User: How can a small helical binder grip a surface where arginines and an aspartate, which need polar partners, lie among threonines, a methionine and aromatic rings? The target is a CopY family transcriptional regulator.

Target: MPNLGELERSVMNVLWDAADPLSVREVQDALGDRDLAYTTVMTVLDRLGGKDMVDRERDGRAFRYVARMTRDAATSEVLHAALDASGDRTSALLHFARTVDPSEAAALRAVLAEIEAADDSA

Starting minibinder: MNMSEYLTDEEIEFLREMIKDFRGKGYSKDEIREKIMEYFRDTGEFDVSDEAFLMVLNELLNQ

In silico complex, binder last:
């Protein structure tokens, strides 16, 4: 996942929170900033498209924008990139795991058990 | 062409400001044309055909 500026992150959050693809006007409105120019929103969406973060879909006359990945999938990519940059993925992962809260630890144990069950069935 | 047959002076000035804004962002003439046509299609704020709007837009881009 490429590095995102503050406004780019705000636009991505709007798209991730939306139930349907949004037009540029709808993104502009969702940001809640009455002073944000349409041209600025369009430019940010254009940059996000160049970063492979959004797709543009034709809906009748106008285009609508949708995030290419879910918020969770995008977050997972950031975590993987951080692990790749660490020089020792396993050491970094184990260190991170020691910092999680008990509720997070329980969730991780549950997911790992699911993965192990699925792998055993293959 | 006479742009005032299609758009008000206020609408024409708004488009001039949009063009200026996109030029400041470094877009080419062709890119600006596409982006402003998208604005026109998205908002429905102009009471003219796609053809008429494009004719006015091309005139403004050539100024």
């Amino acid at each position: 996942m490429p590095n995102l500026g503050e406004l780019e992150r705000s636009v991505m959050n709007v798209l991730w929170d939306a139930a349907d693809p949004l037009s540029v006007r709808e993104v502009q409105d969702a940001l809640g900033d009455r002073d944000l120019a349409y041209t600025t929103v369009m430019t940010v969406l254009d940059r996000l498209g160049g970063k492979d973060m959004v797709d543009r879909e034709r809906d009748g006359r106008a285009f609508r924008y949708v995030a290419r990945m879910t918020r969770d999938a995008a977050t997972s990519e950031v975590l993987h990139a951080a692990l790749d940059a660490s020089g020792d993925r396993t050491s970094a992962l184990l260190h991170f795991a020691r910092t999680v809260d008990p509720s997070e630890a329980a969730a991780l144990r549950a997911v790992l058990a699911e993965i192990e069950a699925a792998d055993d069935s293959a | 062409m006479n742009m005032s047959e299609y758009l008000t002076d206020e609408e024409i000035e708004f488009l001039r400001e949009m063009i200026k804004d996109f030029r400041g962002k470094g877009y080419s003439k062709d890119e600006i044309r596409e982006k402003i046509m998208e604005y026109f299609r998205d908002t429905g704020e102009f009471d003219v055909s796609d053809e008429a709007f494009l004719m006015v837009l091309n005139e403004l881009l050539n100024q």

Advisor: It has to cover the nonpolar groups while replacing the hydrogen bonds that polar groups give up with water. All structures and outcomes here come from computing and comparing interfaces, not from measurement. Each round is judged against the working design, the best so far, initially your starting sequence.

User: Binder M18, in the first helix, rests against target T39, and binder E45, in a loop, forms a salt bridge with target R25. How do M18→H and E45→Y affect the design?

Advisor: The variant probably underperforms the working design by a wide margin, and no reliable bound arrangement emerges. Losing either the charge pair or methionine's flexible, nonpolar contact could be responsible.

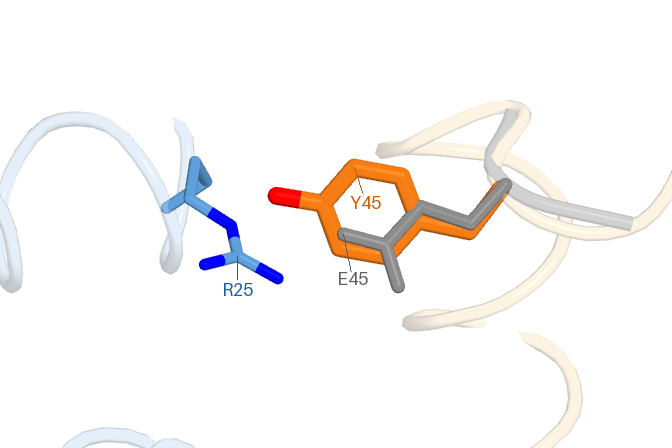
E45→Y near target R25, overlaid on the earlier pose, with the old side chain gray, the new one orange and target residues blue. In every panel, a dashed line is a polar contact in that particular model; the text follows the consensus of the predictions, so the two can differ.

User: The binder's loop residue Y27 touches target T43 and hydrogen-bonds to target D46. Is Y27→A likely to gain or lose affinity?

Advisor: It is predicted to lose affinity, and its placement is uncertain. Alanine has neither the ring nor the hydroxyl, so it presumably forfeits both interactions.

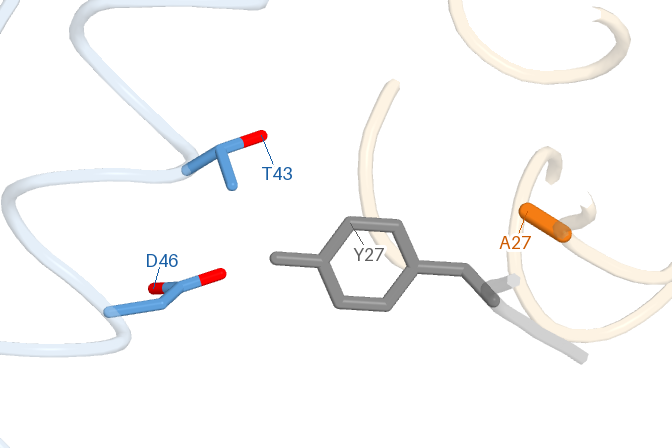
Y27→A beside target T43 and D46.

User: In the binder's second helix, Y39 lies against target Y38, and R41 against target R61. Is Y39→I with R41→Y an upgrade, a downgrade or a lateral move?

Advisor: A predicted downgrade, with no dependable contacts to inspect. Branched isoleucine may be a poor substitute for a flat ring against target Y38, but this round cannot separate the two changes.

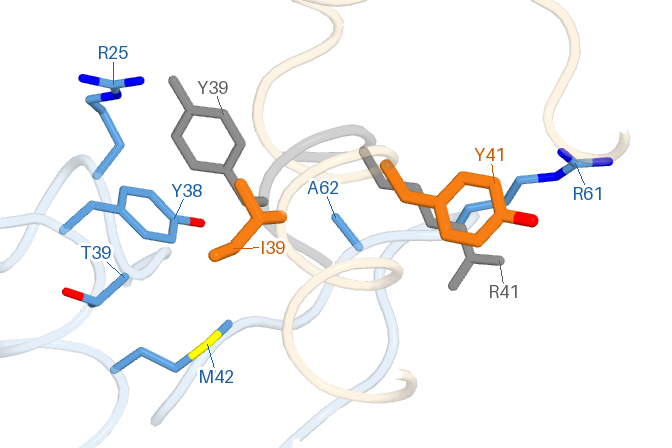
Y39→I and R41→Y among target R25, Y38, T39, M42, R61 and A62.

User: Binder E38, also in the second helix, contacts target M42 and F63 and hydrogen-bonds to the latter's backbone. If we swap in E38→R, plus R41→Q beside target R61, does the binder hold on differently?

Advisor: Yes, it is modelled as losing hold, without a clear docking position. Reversing the charge near target R56 and R61 may cause repulsion, though the glutamine could contribute too.

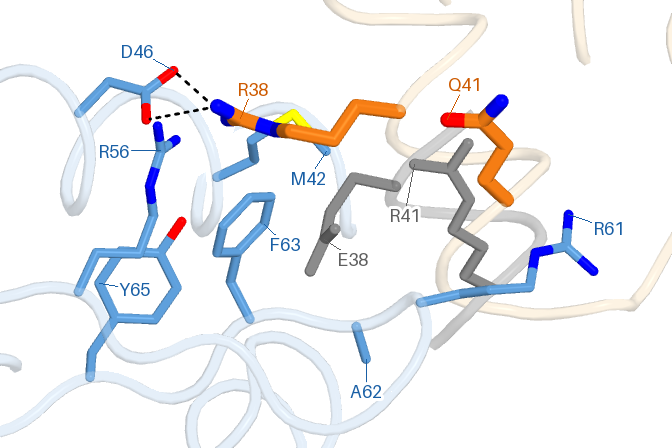
E38→R and R41→Q with target M42, R56, R61, F63 and Y65.

User: Binder D42, in the second helix, hydrogen-bonds to target S23 and Y38 and the backbone of target V24 and R25, and also leans on that tyrosine. Does D42→Y strengthen, weaken or preserve binding?

Advisor: It weakens binding, by this prediction. The new contacts are unresolved, but a bulky ring seems unlikely to reproduce the compact carboxylate's hydrogen bonds.

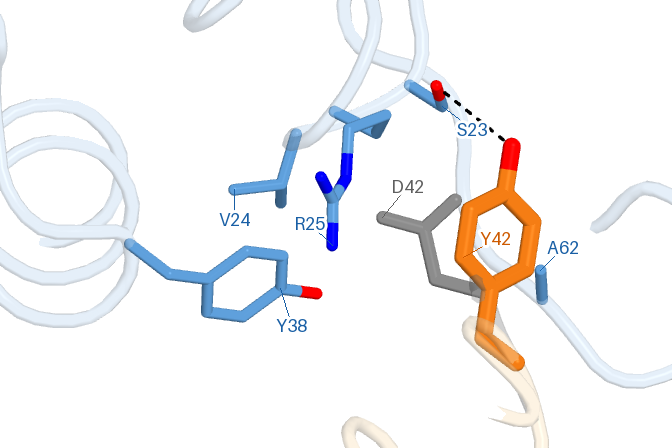
D42→Y near target S23, V24, R25 and Y38.

User: Evaluate D42→E, at the same hydrogen-bonding position.

Advisor: It is expected to fall far short of the working design, and it finds no convincing pose. Glutamate keeps the charge but adds a methylene group, which suggests that aspartate's reach and geometry matter and that negative charge alone is insufficient.

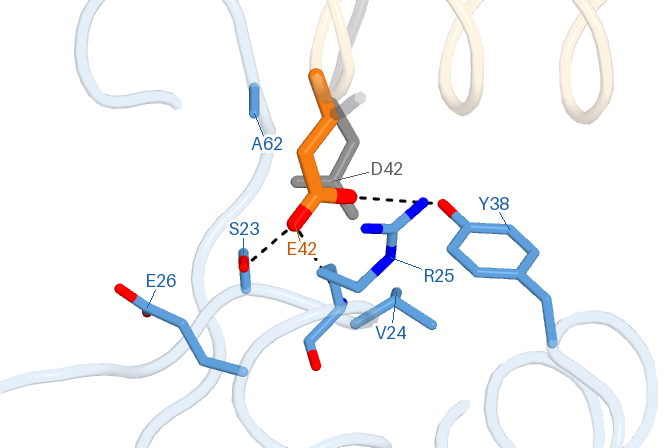
D42→E near target S23, V24, R25, E26 and Y38.

User: Back at binder Y27, which meets target T43 and D46, would Y27→S gain or lose affinity?

Advisor: The computed result is a loss, with the complex poorly defined. Serine has a hydroxyl but probably cannot carry it as far as target D46, and like alanine it offers no ring to target T43.

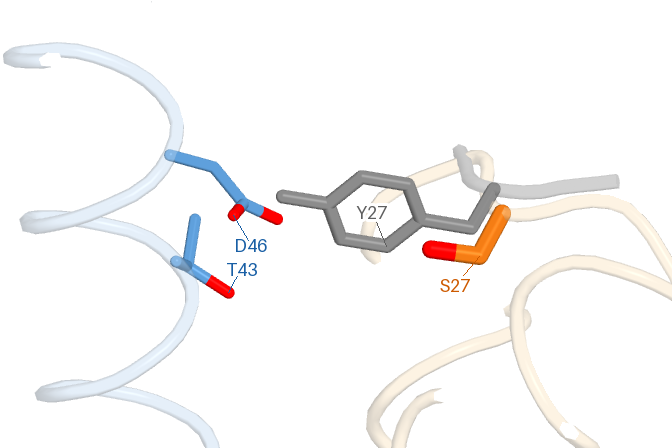
Y27→S beside target T43 and D46.

User: Binder F22, in the first helix, covers target T39 and M42, while binder Y39 meets target Y38. How should we rate F22→R with Y39→D?

Advisor: As a large predicted downgrade, lacking a trustworthy bound structure. Both changes put a charge where a ring makes contact, so lost packing and the cost of stripping water from charges are plausible causes.

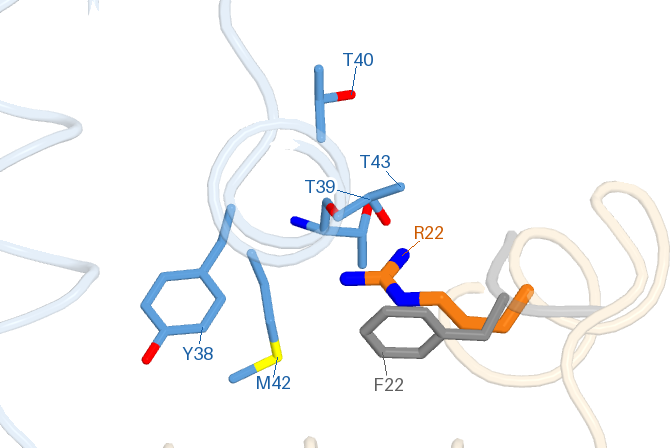
F22→R overlaid on the earlier pose, with target Y38, T39, M42 and T43.

User: Binder K35, in the second helix, runs along target M42 and pairs with target D46, and binder R41 touches target R61. With K35→E and R41→P, does the grip differ?

Advisor: Yes, the modelled grip is much weaker, and no settled arrangement appears. Glutamate would face the like charge of target D46, while proline, lacking a backbone amide hydrogen, could disrupt the helix. Either might suffice.

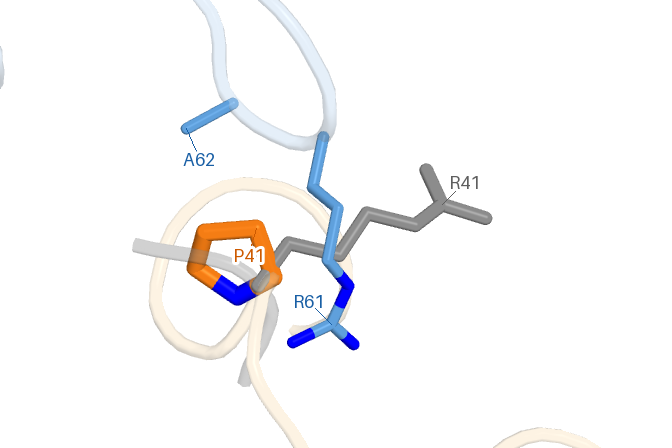
R41→P overlaid on the earlier pose, with target R61 and A62.

User: What is your best estimate for K35→E with E38→D? Both original residues touch target M42, with the lysine also engaging target D46 and the glutamate target F63.

Advisor: Predicted binding weakens, and the binder's position is unclear. The same charge repulsion may apply, and the shorter aspartate may not reach target F63. Neither change is isolated here.

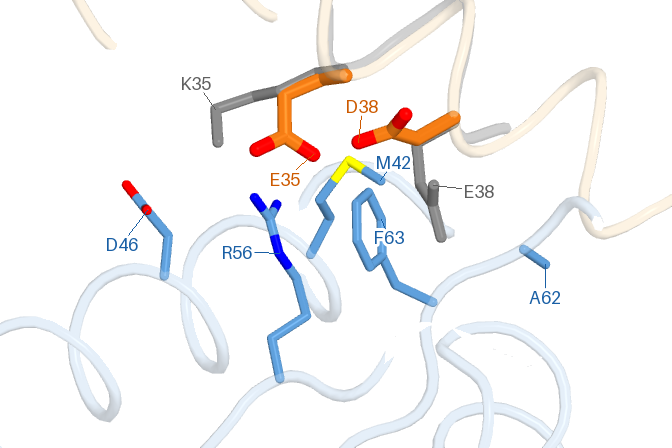
K35→E and E38→D overlaid on the earlier pose, with target M42, D46, R56 and F63.

User: How does D42→Q compare, replacing the aspartate that bonds around target S23 and Y38?

Advisor: It probably underperforms the working design, with no reliable picture of its contacts. Glutamine can form hydrogen bonds, but being longer and neutral, it may fit these partners poorly.

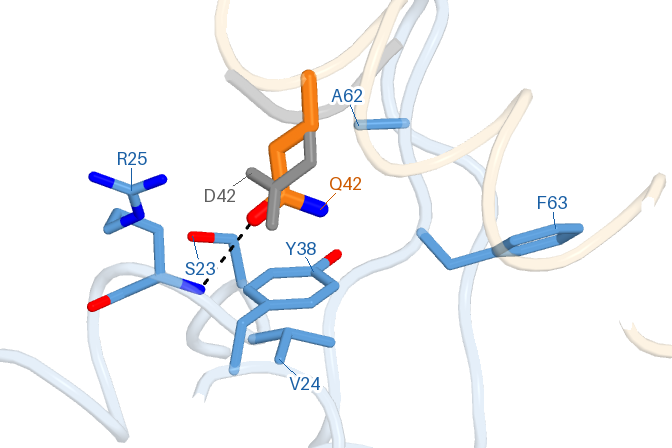
D42→Q near target S23, V24, R25 and Y38.

User: Assess F22→S, at the ring that covers target T39 and M42. Does affinity rise or fall?

Advisor: It is expected to fall. The pose is uncertain, but small, polar serine would likely leave that patch uncovered. As a single change, this points to a contribution from binder F22 itself.

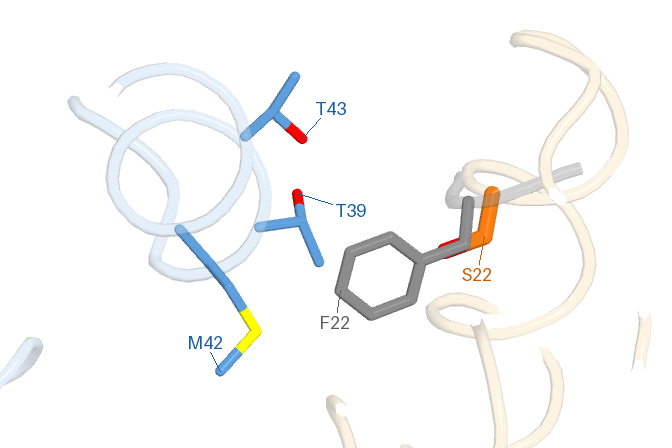
F22→S overlaid on the earlier pose, with target T39, M42 and T43.

User: Binder K25, in the first helix, touches target T43, and binder D42 has its bonds around target S23 and Y38. Where does K25→Y with D42→I rank?

Advisor: It is essentially a lateral move in the predictions, so the starting sequence remains the working design. Binder Y25 lies against target T40 and T43 and hydrogen-bonds to T40, while binder I42 trades the aspartate's network for contact with target A62. The tyrosine may offset a loss at position 42, or isoleucine may be tolerated there.

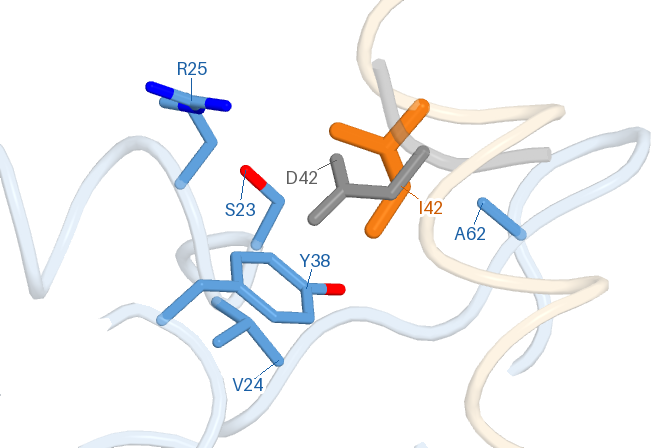
D42→I with target S23, V24, R25, Y38 and A62.

User: Binder E38 meets target M42 and F63, and binder Y39 meets target Y38. If we swap in E38→A and Y39→F, is the hold any different?

Advisor: Yes, it is predicted to lose much of its hold, leaving no credible docked structure. Alanine removes the glutamate's reach and hydrogen bonding, and phenylalanine drops a hydroxyl. The first looks more disruptive, but that is only an inference.

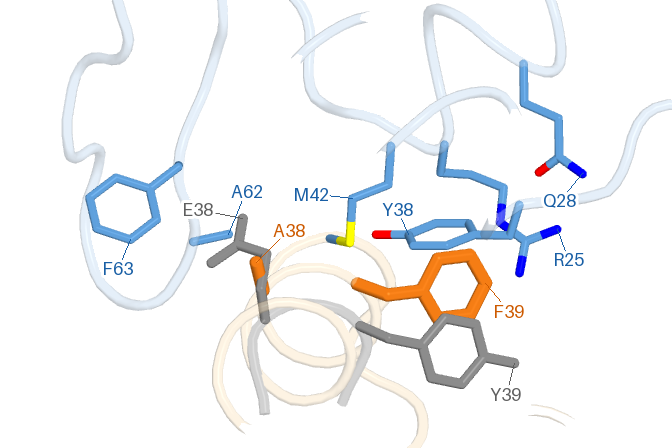
E38→A and Y39→F overlaid on the earlier pose, with target Y38, M42 and F63.

User: Binder R41 lies against target R61. Does R41→Y alone strengthen, weaken or preserve binding?

Advisor: It strengthens binding greatly, by this prediction, and joins the working design. Binder Y41 keeps contact with target R61 and adds target A62. A neutral ring probably suits the arginine better than another positive charge does. This also suggests that Y39→I is the liability in their earlier pairing.

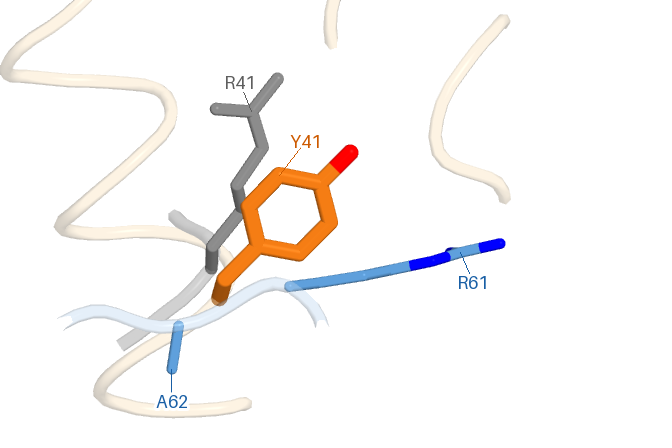
R41→Y beside target R61 and A62.

User: In this working design, binder D42 bonds to target S23, Y38 and the R25 backbone. Evaluate D42→K.

Advisor: It probably underperforms by a long way, and its binding position is unresolved. Lysine cannot accept hydrogen bonds as aspartate does, and its positive charge may be unwelcome beside target R25. The aspartate stays.

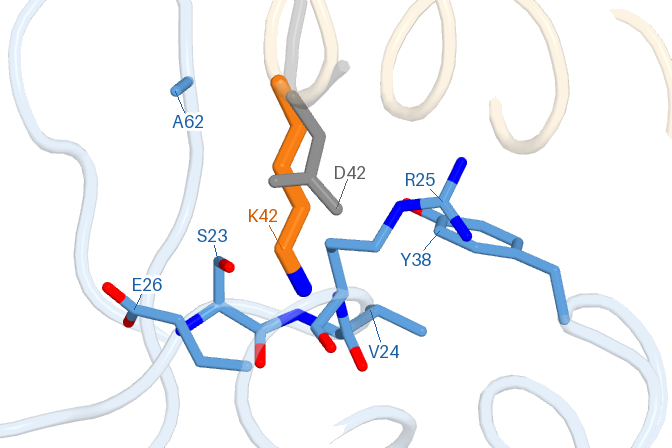
D42→K overlaid on the earlier pose, with target S23, V24, R25 and Y38.

User: Binder K25 touches target T43. Binder E34, in the second helix, pairs with target R56 in the starting design but now has no consistent partner. Is K25→N with E34→W likely to gain or lose affinity?

Advisor: It is predicted to gain affinity, and both changes carry forward. Binder N25 still touches target T43, and binder W34 makes no lasting target contact. Elsewhere, the binder's own T43 now meets target R25. A subtle shift in seating is possible, but the contacts at the changed positions do not explain the gain, and neither change can be credited alone.

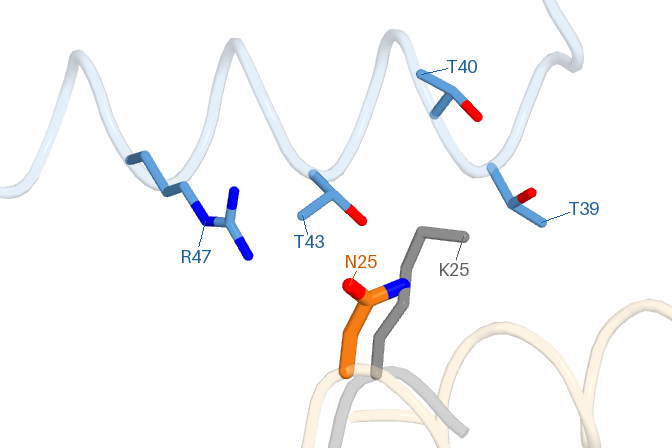
K25→N near target T39, T40, T43 and R47.

User: Which design comes out best overall?

Advisor: The one carrying K25→N, E34→W and R41→Y, which ranks far above the start and has a confidently predicted interface.

Its sequence: MNMSEYLTDEEIEFLREMIKDFRGNGYSKDEIRWKIMEYFYDTGEFDVSDEAFLMVLNELLNQ

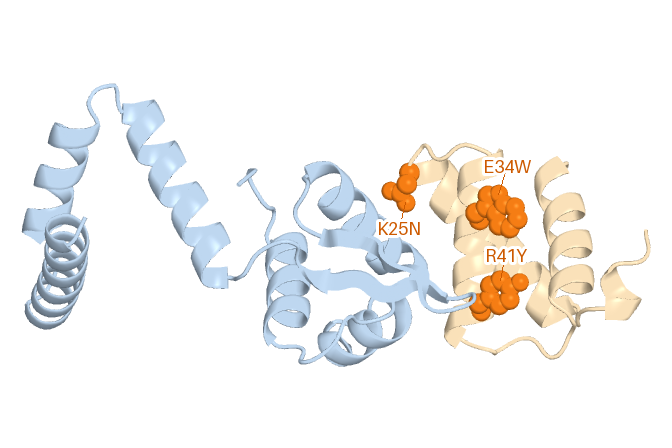
The whole final complex, with the target pale blue, the binder pale orange and side chains that differ from the start as orange spheres.

User: What does this target want from a binder?

Advisor: The predictions favor aromatic contacts supported by well-placed polar groups. Single changes support binder F22 over target T39 and M42, binder Y27 reaching target T43 and D46, and tyrosine over arginine at binder position 41, beside target R61. At binder position 42, compact aspartate, bonding to target S23, Y38 and nearby backbone, beats every lone replacement tried, although isoleucine breaks even alongside K25→Y.

Paired changes give less direct support to binder Y39 against target Y38, binder K35 opposite target D46, and binder E38, which in the final model lies on target M42 and F63 and bonds to target R56 and Y65. The same caution applies to keeping binder M18 on target T39 and binder E45 opposite target R25, and binder N25 and W34 are favored only as a pair.

The predictions argue against shrinking the contact rings or replacing them with charges, facing a target charge with a like one, risking proline in the second helix, and assuming that aspartate and glutamate are interchangeable.